# Mutating a minibinder against a bacterial reductase

The target is a putative bacterial 3-oxoacyl-[acyl-carrier-protein] reductase.

Target sequence: MTVNAILPGPTFTDGLKEMLADAAAQSGRSAREQADEFVKTSRPSSIIQRAADVEEVANLAVYLASPLSSATTGAALRVDGGVVDTLTM

Starting binder: HLLSSSASEKKAIKALEKIVKILKKQIKLVKKEAKKGKKHVTVKVILGYNPDKGDIQVVIIFPDAPPDTVLEILETILKKLKREVDELKKKLQ

Predicted complex (target, then binder):
Amino acid sequence: MTVNAILPGPTFTDGLKEMLADAAAQSGRSAREQADEFVKTSRPSSIIQRAADVEEVANLAVYLASPLSSATTGAALRVDGGVVDTLTM
Amino acid sequence: HLLSSSASEKKAIKALEKIVKILKKQIKLVKKEAKKGKKHVTVKVILGYNPDKGDIQVVIIFPDAPPDTVLEILETILKKLKREVDELKKKLQ
Repeated sequence: MTVNAILPGPTFTDGLKEMLADAAAQSGRSAREQADEFVKTSRPSSIIQRAADVEEVANLAVYLASPLSSATTGAALRVDGGVVDTLTM
Repeated sequence: HLLSSSASEKKAIKALEKIVKILKKQIKLVKKEAKKGKKHVTVKVILGYNPDKGDIQVVIIFPDAPPDTVLEILETILKKLKREVDELKKKLQ
């Protein structure tokens, strides 16, 4: 039996892509590039310096729901690309 | 490849199908919260069985997130879990 928590951070969703579509068209940059620039400017502690993909968050959830994570329990696992810069929760 | 044996694969299929049902119910609850018109929600989503029965539980915490972000993440998890179930069923054939 395992019990864990997941803590997502900035995530590139279809909703964010749609929100950024006008800025992307005006700047000549993609919605992904606009989202990643937001991370670089507003979340500068990010290690990966980009928004995570929705699939990257989902992969952790699927792993934790599986028997492959049998030694992972009682954890609060960030999947925020390193935005939170402390080693403790 | 969530399991290492065929007997374990049958148990995983049953567990994942139960998690899929729970996740569908959680998505409905988040959709109700989103219809309340809030730009940001704080929600806790529980995937898995009752911990008192020694089951697997994953808690996803959205402390301040747009509802569409929450829903897209949950719906992607649902899609991946269904894919895992389908893949495991193919291996048992």

Every structure described here, and every gain, loss or lack of effect, is computed rather than measured.

## The paired strand and the helix beside it

Step 1 mutates the binder's Pro51 to Lys and Thr76 to Ser. Pro51, in a loop, grazes target Met1, while Thr76, in the second helix, rests against target Val54, Glu55 and Ala58. Predicted binding is about unchanged, so the starting binder remains the parent, the best design so far. Lys51 has no lasting contact and Ser76 only brushes its neighbors. The binder shifts, and new contacts may offset those lost.

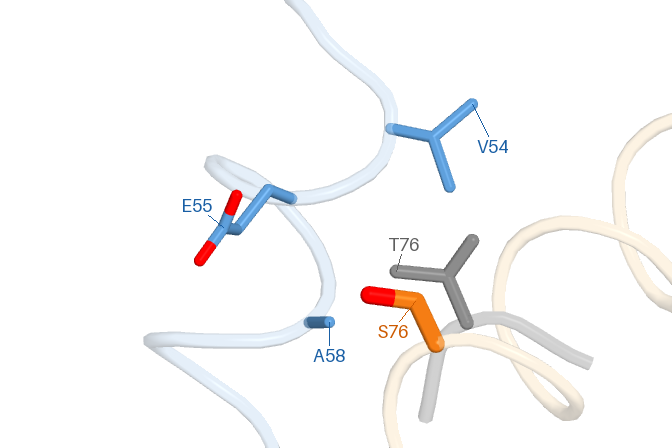
Thr76 to Ser beside target Val54, Glu55 and Ala58, with the old side chain gray, the new one orange and the target blue. The close-ups each come from a single predicted structure, whose polar contacts are dashed; the text follows the consensus of the predictions, so the two can differ.

Step 2 changes Ile61 to Glu in the binder's second strand, where the isoleucine forms a backbone hydrogen bond with target Ile6 and touches target Leu7. The variant is a poorer predicted binder. The backbone bond survives but the Leu7 contact goes, suggesting that a carboxylate suits this nonpolar neighbor badly.

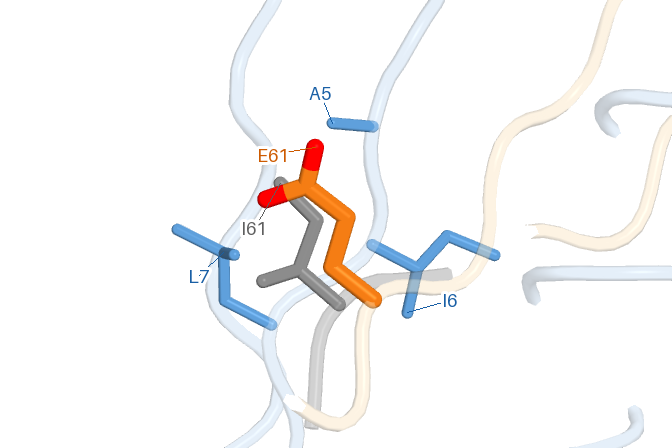
Ile61 to Glu beside target Ala5, Ile6 and Leu7.

Step 3 changes Thr69 to Asp, at a second-helix position lying against target Thr13. The mutation is computed to be favorable, and this variant becomes the parent. Asp69 keeps the contact and adds a hydrogen bond to Thr13, probably the source of the gain, since a carboxylate is a good acceptor.

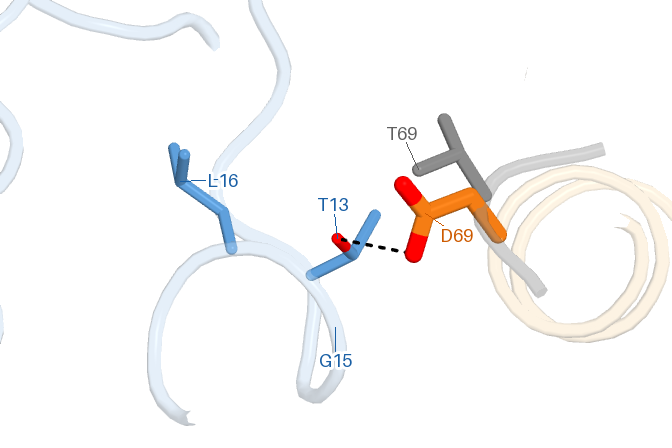
Thr69 to Asp near target Thr13, Gly15 and Leu16.

Farther along that helix, step 4 combines Lys80 to Glu with Glu84 to Ser. In the parent, Lys80 forms a salt bridge with target Glu55, hydrogen-bonds to target Asn59 and lies across target Ala58 and Val62; Glu84 just reaches Val62. The pair is predicted to impair binding. Glu80 loses both polar interactions and most of the packing, while Ser84 still grazes Val62. Reversing the charge near Glu55 is the likelier cause, though it is not tested alone.

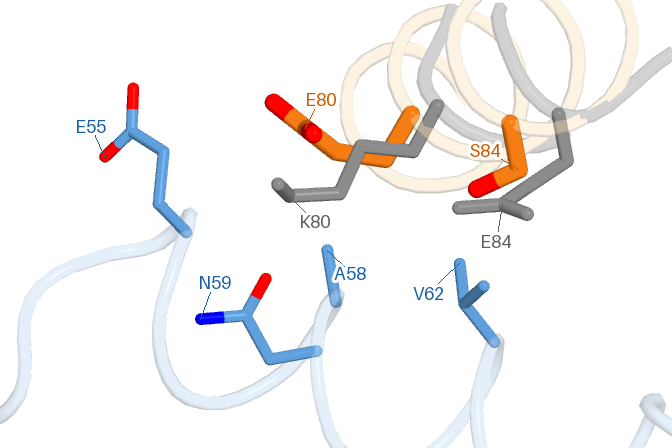
Lys80 to Glu and Glu84 to Ser, facing target Glu55, Ala58, Asn59 and Val62.

## Around target Ile6 and the start of the target chain

Step 5 pairs Ile60 to Leu with Lys80 to Thr. Ile60 extends from the binder's strand onto target Ile6 and Pro8, and Lys80 makes the helix contacts just described. This design is predicted to bind worse. Leu60 retains only Ile6 and Thr80 only Val62, so either loss could contribute, despite new contacts elsewhere.

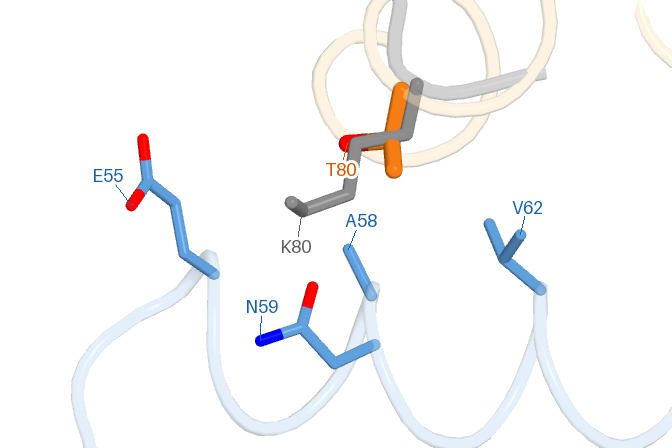
Lys80 to Thr opposite target Glu55, Ala58, Asn59 and Val62.

Step 6 changes Ile60 to Lys, Asp69 to Asn and Glu84 to Asp. These residues respectively cover target Ile6 and Pro8, bond to target Thr13 and skim target Val62. The result is a far poorer predicted binder that cannot be reliably placed on the target. Burying a charge at position 60 is one plausible cause, but the three effects cannot be separated.

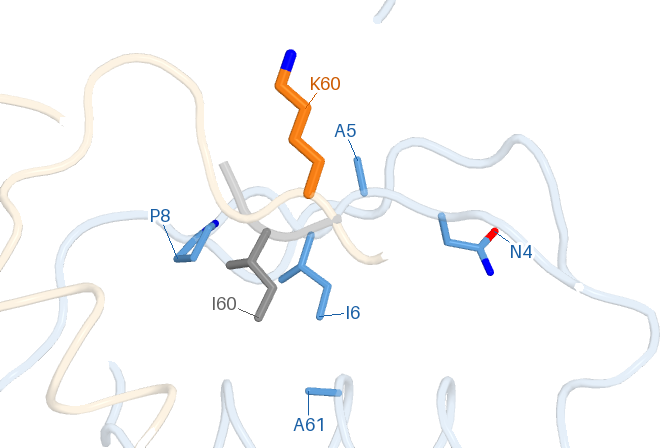
Ile60 to Lys, with target Ile6, Pro8 and Ala61.

Step 7 makes two loop mutations, Asp55 to Lys and Pro66 to Met. Asp55 lightly touches target Met1 and Thr2, and Pro66 has no stable partner. The computed effect is neutral, and the parent stays. Neither new side chain holds on to the target, which may explain the tolerance, although the binder shifts and its strand contacts rearrange.

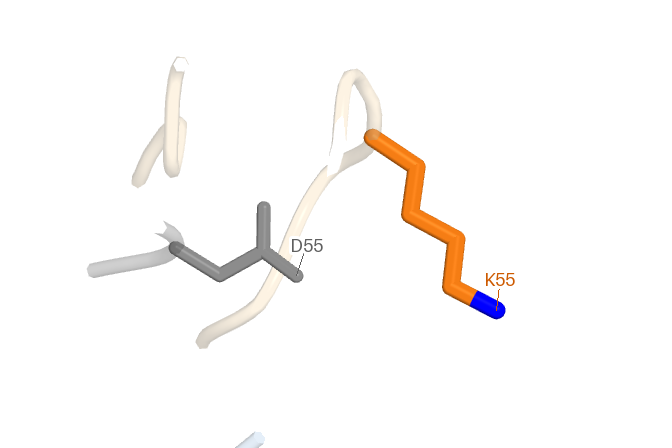
Asp55 to Lys, with the parent overlaid on the new pose and no target residue near enough to draw.

In step 8 the only mutation is Ile60 to Arg, replacing the side chain on target Ile6 and Pro8. It is computed to be strongly unfavorable. The strand slips by a residue: Arg60 makes the backbone bonds to target Asn4 and Ile6 that binder Val59 makes in the parent. The slip may keep the charge out of a nonpolar site.

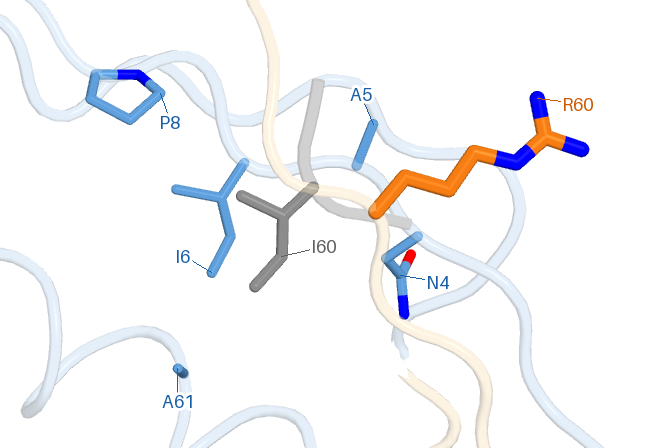
Ile60 to Arg among target Asn4, Ala5, Ile6 and Pro8.

Step 9 mutates Val59 to Glu. Besides making those backbone bonds, the valine touches target Ala5. The variant is predicted to bind worse. Glu59 pairs with target Thr2 and Asn4 and touches target Val3, while binder Ile60 loses target Pro8. Side chains thus seem to influence how strands align, even though the pairing itself uses the backbone.

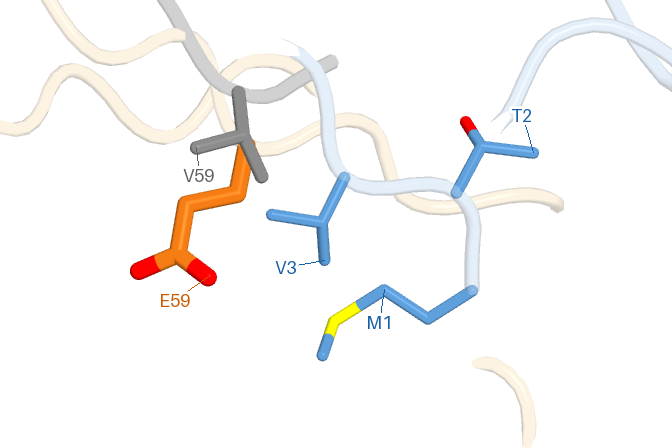
Val59 to Glu near target Met1, Thr2 and Val3, with the parent overlaid on the new pose.

Step 10 makes Ile60 to Leu on its own, again over target Ile6 and Pro8. This is predicted to impair binding. Leucine reaches Ile6 but misses Pro8. The two side chains are equal in size and both nonpolar, so shape probably matters: isoleucine branches at the beta carbon, next to the backbone, a geometry that also suits strands.

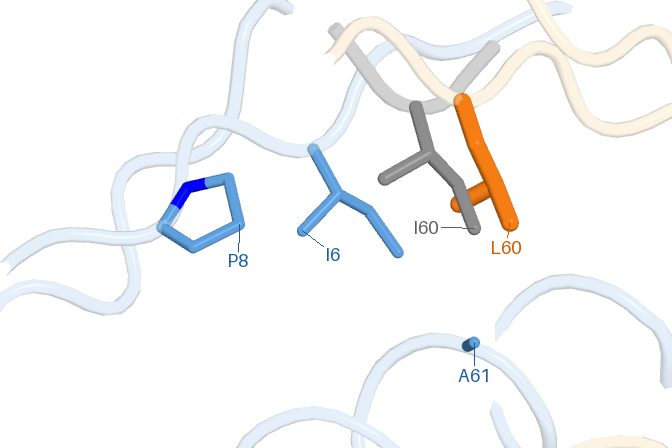
Ile60 to Leu beside target Ile6, Pro8 and Ala61.

## The face of the second helix

Step 11 changes Glu72 to Ser, Ile73 to Phe and Glu84 to Trp. Glu72 touches target Thr13 and Val54 and bonds to the backbone of target Asp14, despite their like charges. Ile73 meets target Val57, and Glu84 grazes target Val62. The design is predicted to bind much worse. Ser72 keeps only Val54, Trp84 finds no steady partner, and Phe73 adds target Pro8, Thr11 and Val54. Some strand contacts disappear, perhaps because the ring crowds the interface, though the lost Glu72 bond may also count.

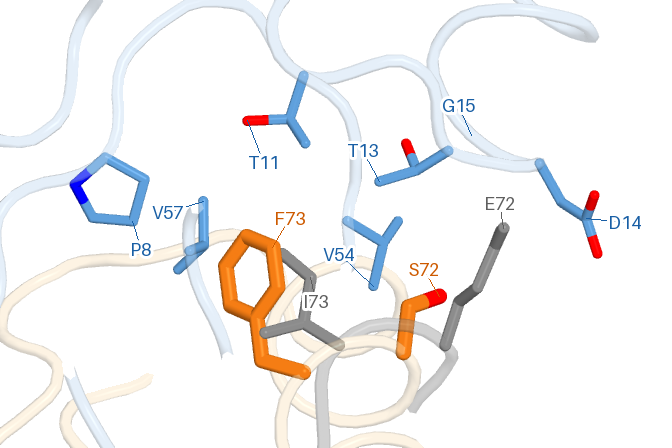
Ile73 to Phe and Glu72 to Ser, with target Pro8, Thr11, Thr13, Asp14, Val54 and Val57.

Step 12 combines Asp69 to Asn, Ile77 to Lys and Lys80 to Ala. Ile77 sits on target Ala58 and Ala61, while Asp69 bonds to target Thr13 and Lys80 to target Glu55 and Asn59. Together the mutations are computed to be highly unfavorable, and no dependable complex emerges. A charge in a nonpolar patch and the removal of the salt bridge are both possible reasons.

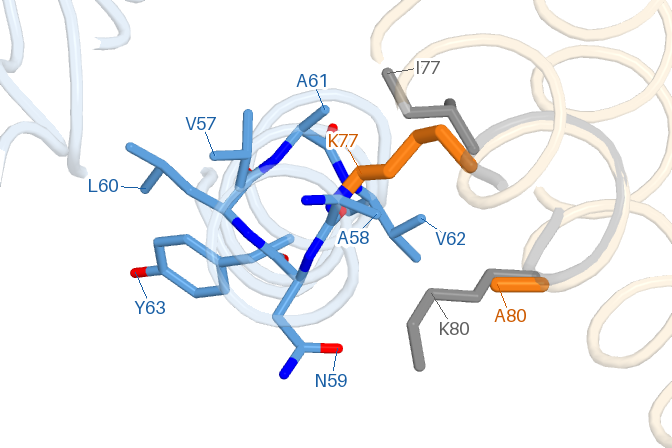
Lys80 to Ala and Ile77 to Lys, overlaid on the parent's pose near target Ala58, Asn59, Ala61 and Val62.

Step 13 mutates Phe62 to Tyr on the strand, with Ile73 to Asn and Leu81 to Lys on the helix. The original residues contact target Pro8, Val57 and Val62, respectively. This is a much poorer predicted binder, and its position on the target is uncertain. Each mutation brings a polar group to a nonpolar contact, which may explain their joint cost.

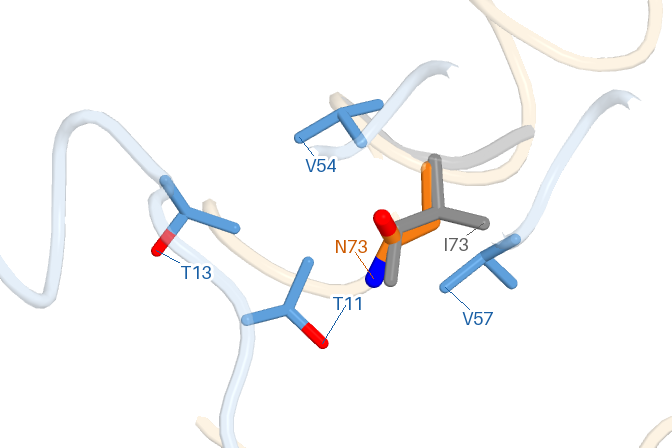
Ile73 to Asn, overlaid on the parent's pose near target Thr11, Thr13, Val54 and Val57.

## The strand side chains and adjoining loop

Step 14 changes Ile60 to Asp at the contact with target Ile6 and Pro8. The mutation is predicted to impair binding severely, leaving no trustworthy bound arrangement. With arginine also costly here, the site appears to reject charge of either sign.

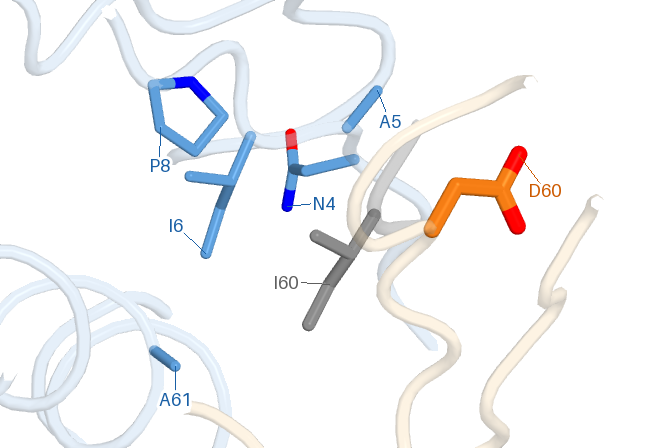
Ile60 to Asp, with target Ile6, Pro8 and Ala61.

Step 15 brings together Ala34 to Leu, Ile56 to Thr and Val58 to Ile. Ala34, in the first helix, has no steady target contact; loop residue Ile56 touches target Ala65; and strand residue Val58 meets target Ile6, Leu64 and Ala65. Predicted binding stays about level, and the parent is kept. Leu34 remains unengaged, Thr56 makes only glancing contacts, and Ile58 keeps the valine's partners. The first helix gains contacts with target Ala65 and Pro67, without evident net benefit.

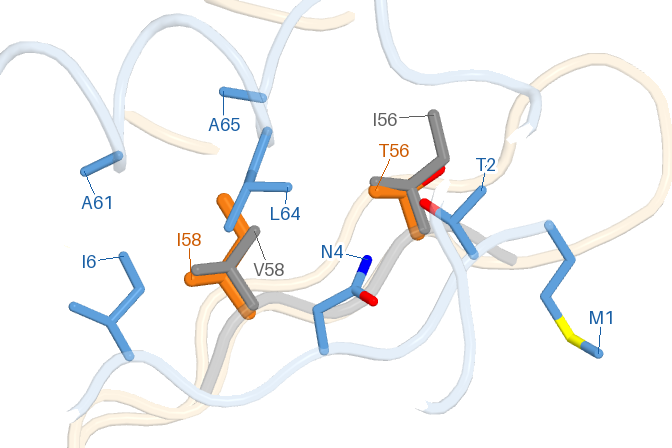
Val58 to Ile and Ile56 to Thr near target Thr2, Ile6, Leu64 and Ala65.

Step 16 combines Tyr49 to Lys, Val58 to Ile and Ile60 to Val. Loop residue Tyr49 has no lasting target contact, while the two strand residues together cover target Ile6, Pro8, Leu64 and Ala65. The variant is a better predicted binder and becomes the parent. Lys49 stays free, Ile58 and Val60 preserve the strand's contacts, and the first helix again reaches target Ala65 and Pro67. Valine, unlike leucine, retains Pro8, consistent with a preference for beta branching. No single mutation can be credited, and the same helix contacts accompany a neutral outcome in step 15.

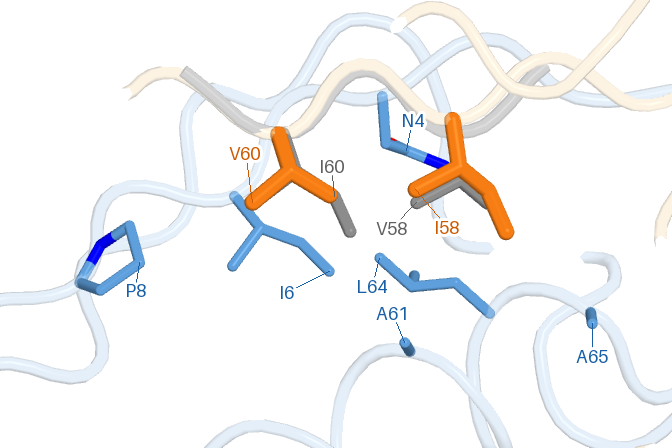
Val58 to Ile and Ile60 to Val against target Ile6, Pro8, Leu64 and Ala65.

Step 17 changes Ile56 to Thr and Gln57 to Ile. Ile56 leans on target Ala65, while Gln57 makes backbone bonds to target Thr2 and Asn4 and touches target Val3. The pair is predicted to improve binding and is carried forward. Ile57 keeps the glutamine's contacts, and Thr56 only brushes the target. Binder Pro51 loses target Val3, and Asp69 loses a bond to the backbone of target Gly15. The contacts do not explain the gain, though isoleucine may better suit a strand position beside Val3.

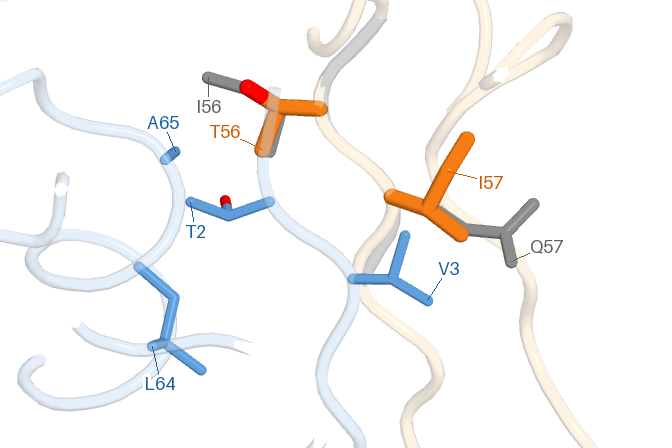
Gln57 to Ile and Ile56 to Thr near target Thr2, Val3, Leu64 and Ala65.

## The whole interface

The best design comes from step 17 and is predicted to bind far better than the start, with a confidently modelled interface. It carries Tyr49 to Lys, Ile56 to Thr, Gln57 to Ile, Val58 to Ile, Ile60 to Val and Thr69 to Asp.

Its sequence: HLLSSSASEKKAIKALEKIVKILKKQIKLVKKEAKKGKKHVTVKVILGKNPDKGDTIIVVIFPDAPPDDVLEILETILKKLKREVDELKKKLQ

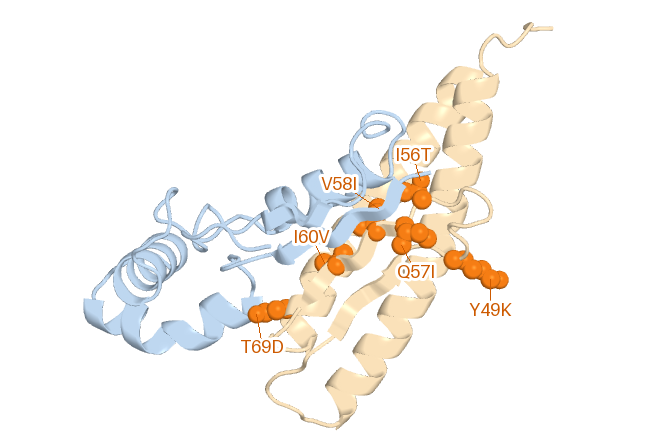
The final complex, with the target pale blue, the binder pale orange and the mutated side chains as orange spheres.

The predictions favor a nonpolar, beta-branched binder strand at positions 57 to 61, paired through its backbone with target Thr2, Asn4 and Ile6. Position 60 does best with valine or isoleucine, which reach both target Ile6 and Pro8. On the second helix, they favor Asp69 bonding to target Thr13. Combined mutations also suggest keeping Glu72 by target Asp14, Lys80 by target Glu55 and Asn59, and aliphatic side chains at 73, 77 and 81.

The predictions argue against acidic residues at 59 and 61, and against leucine or either charge at 60. Less directly, they disfavor polar replacements on the helix's nonpolar face and a bulky ring at 73. The loop positions tested appear more forgiving.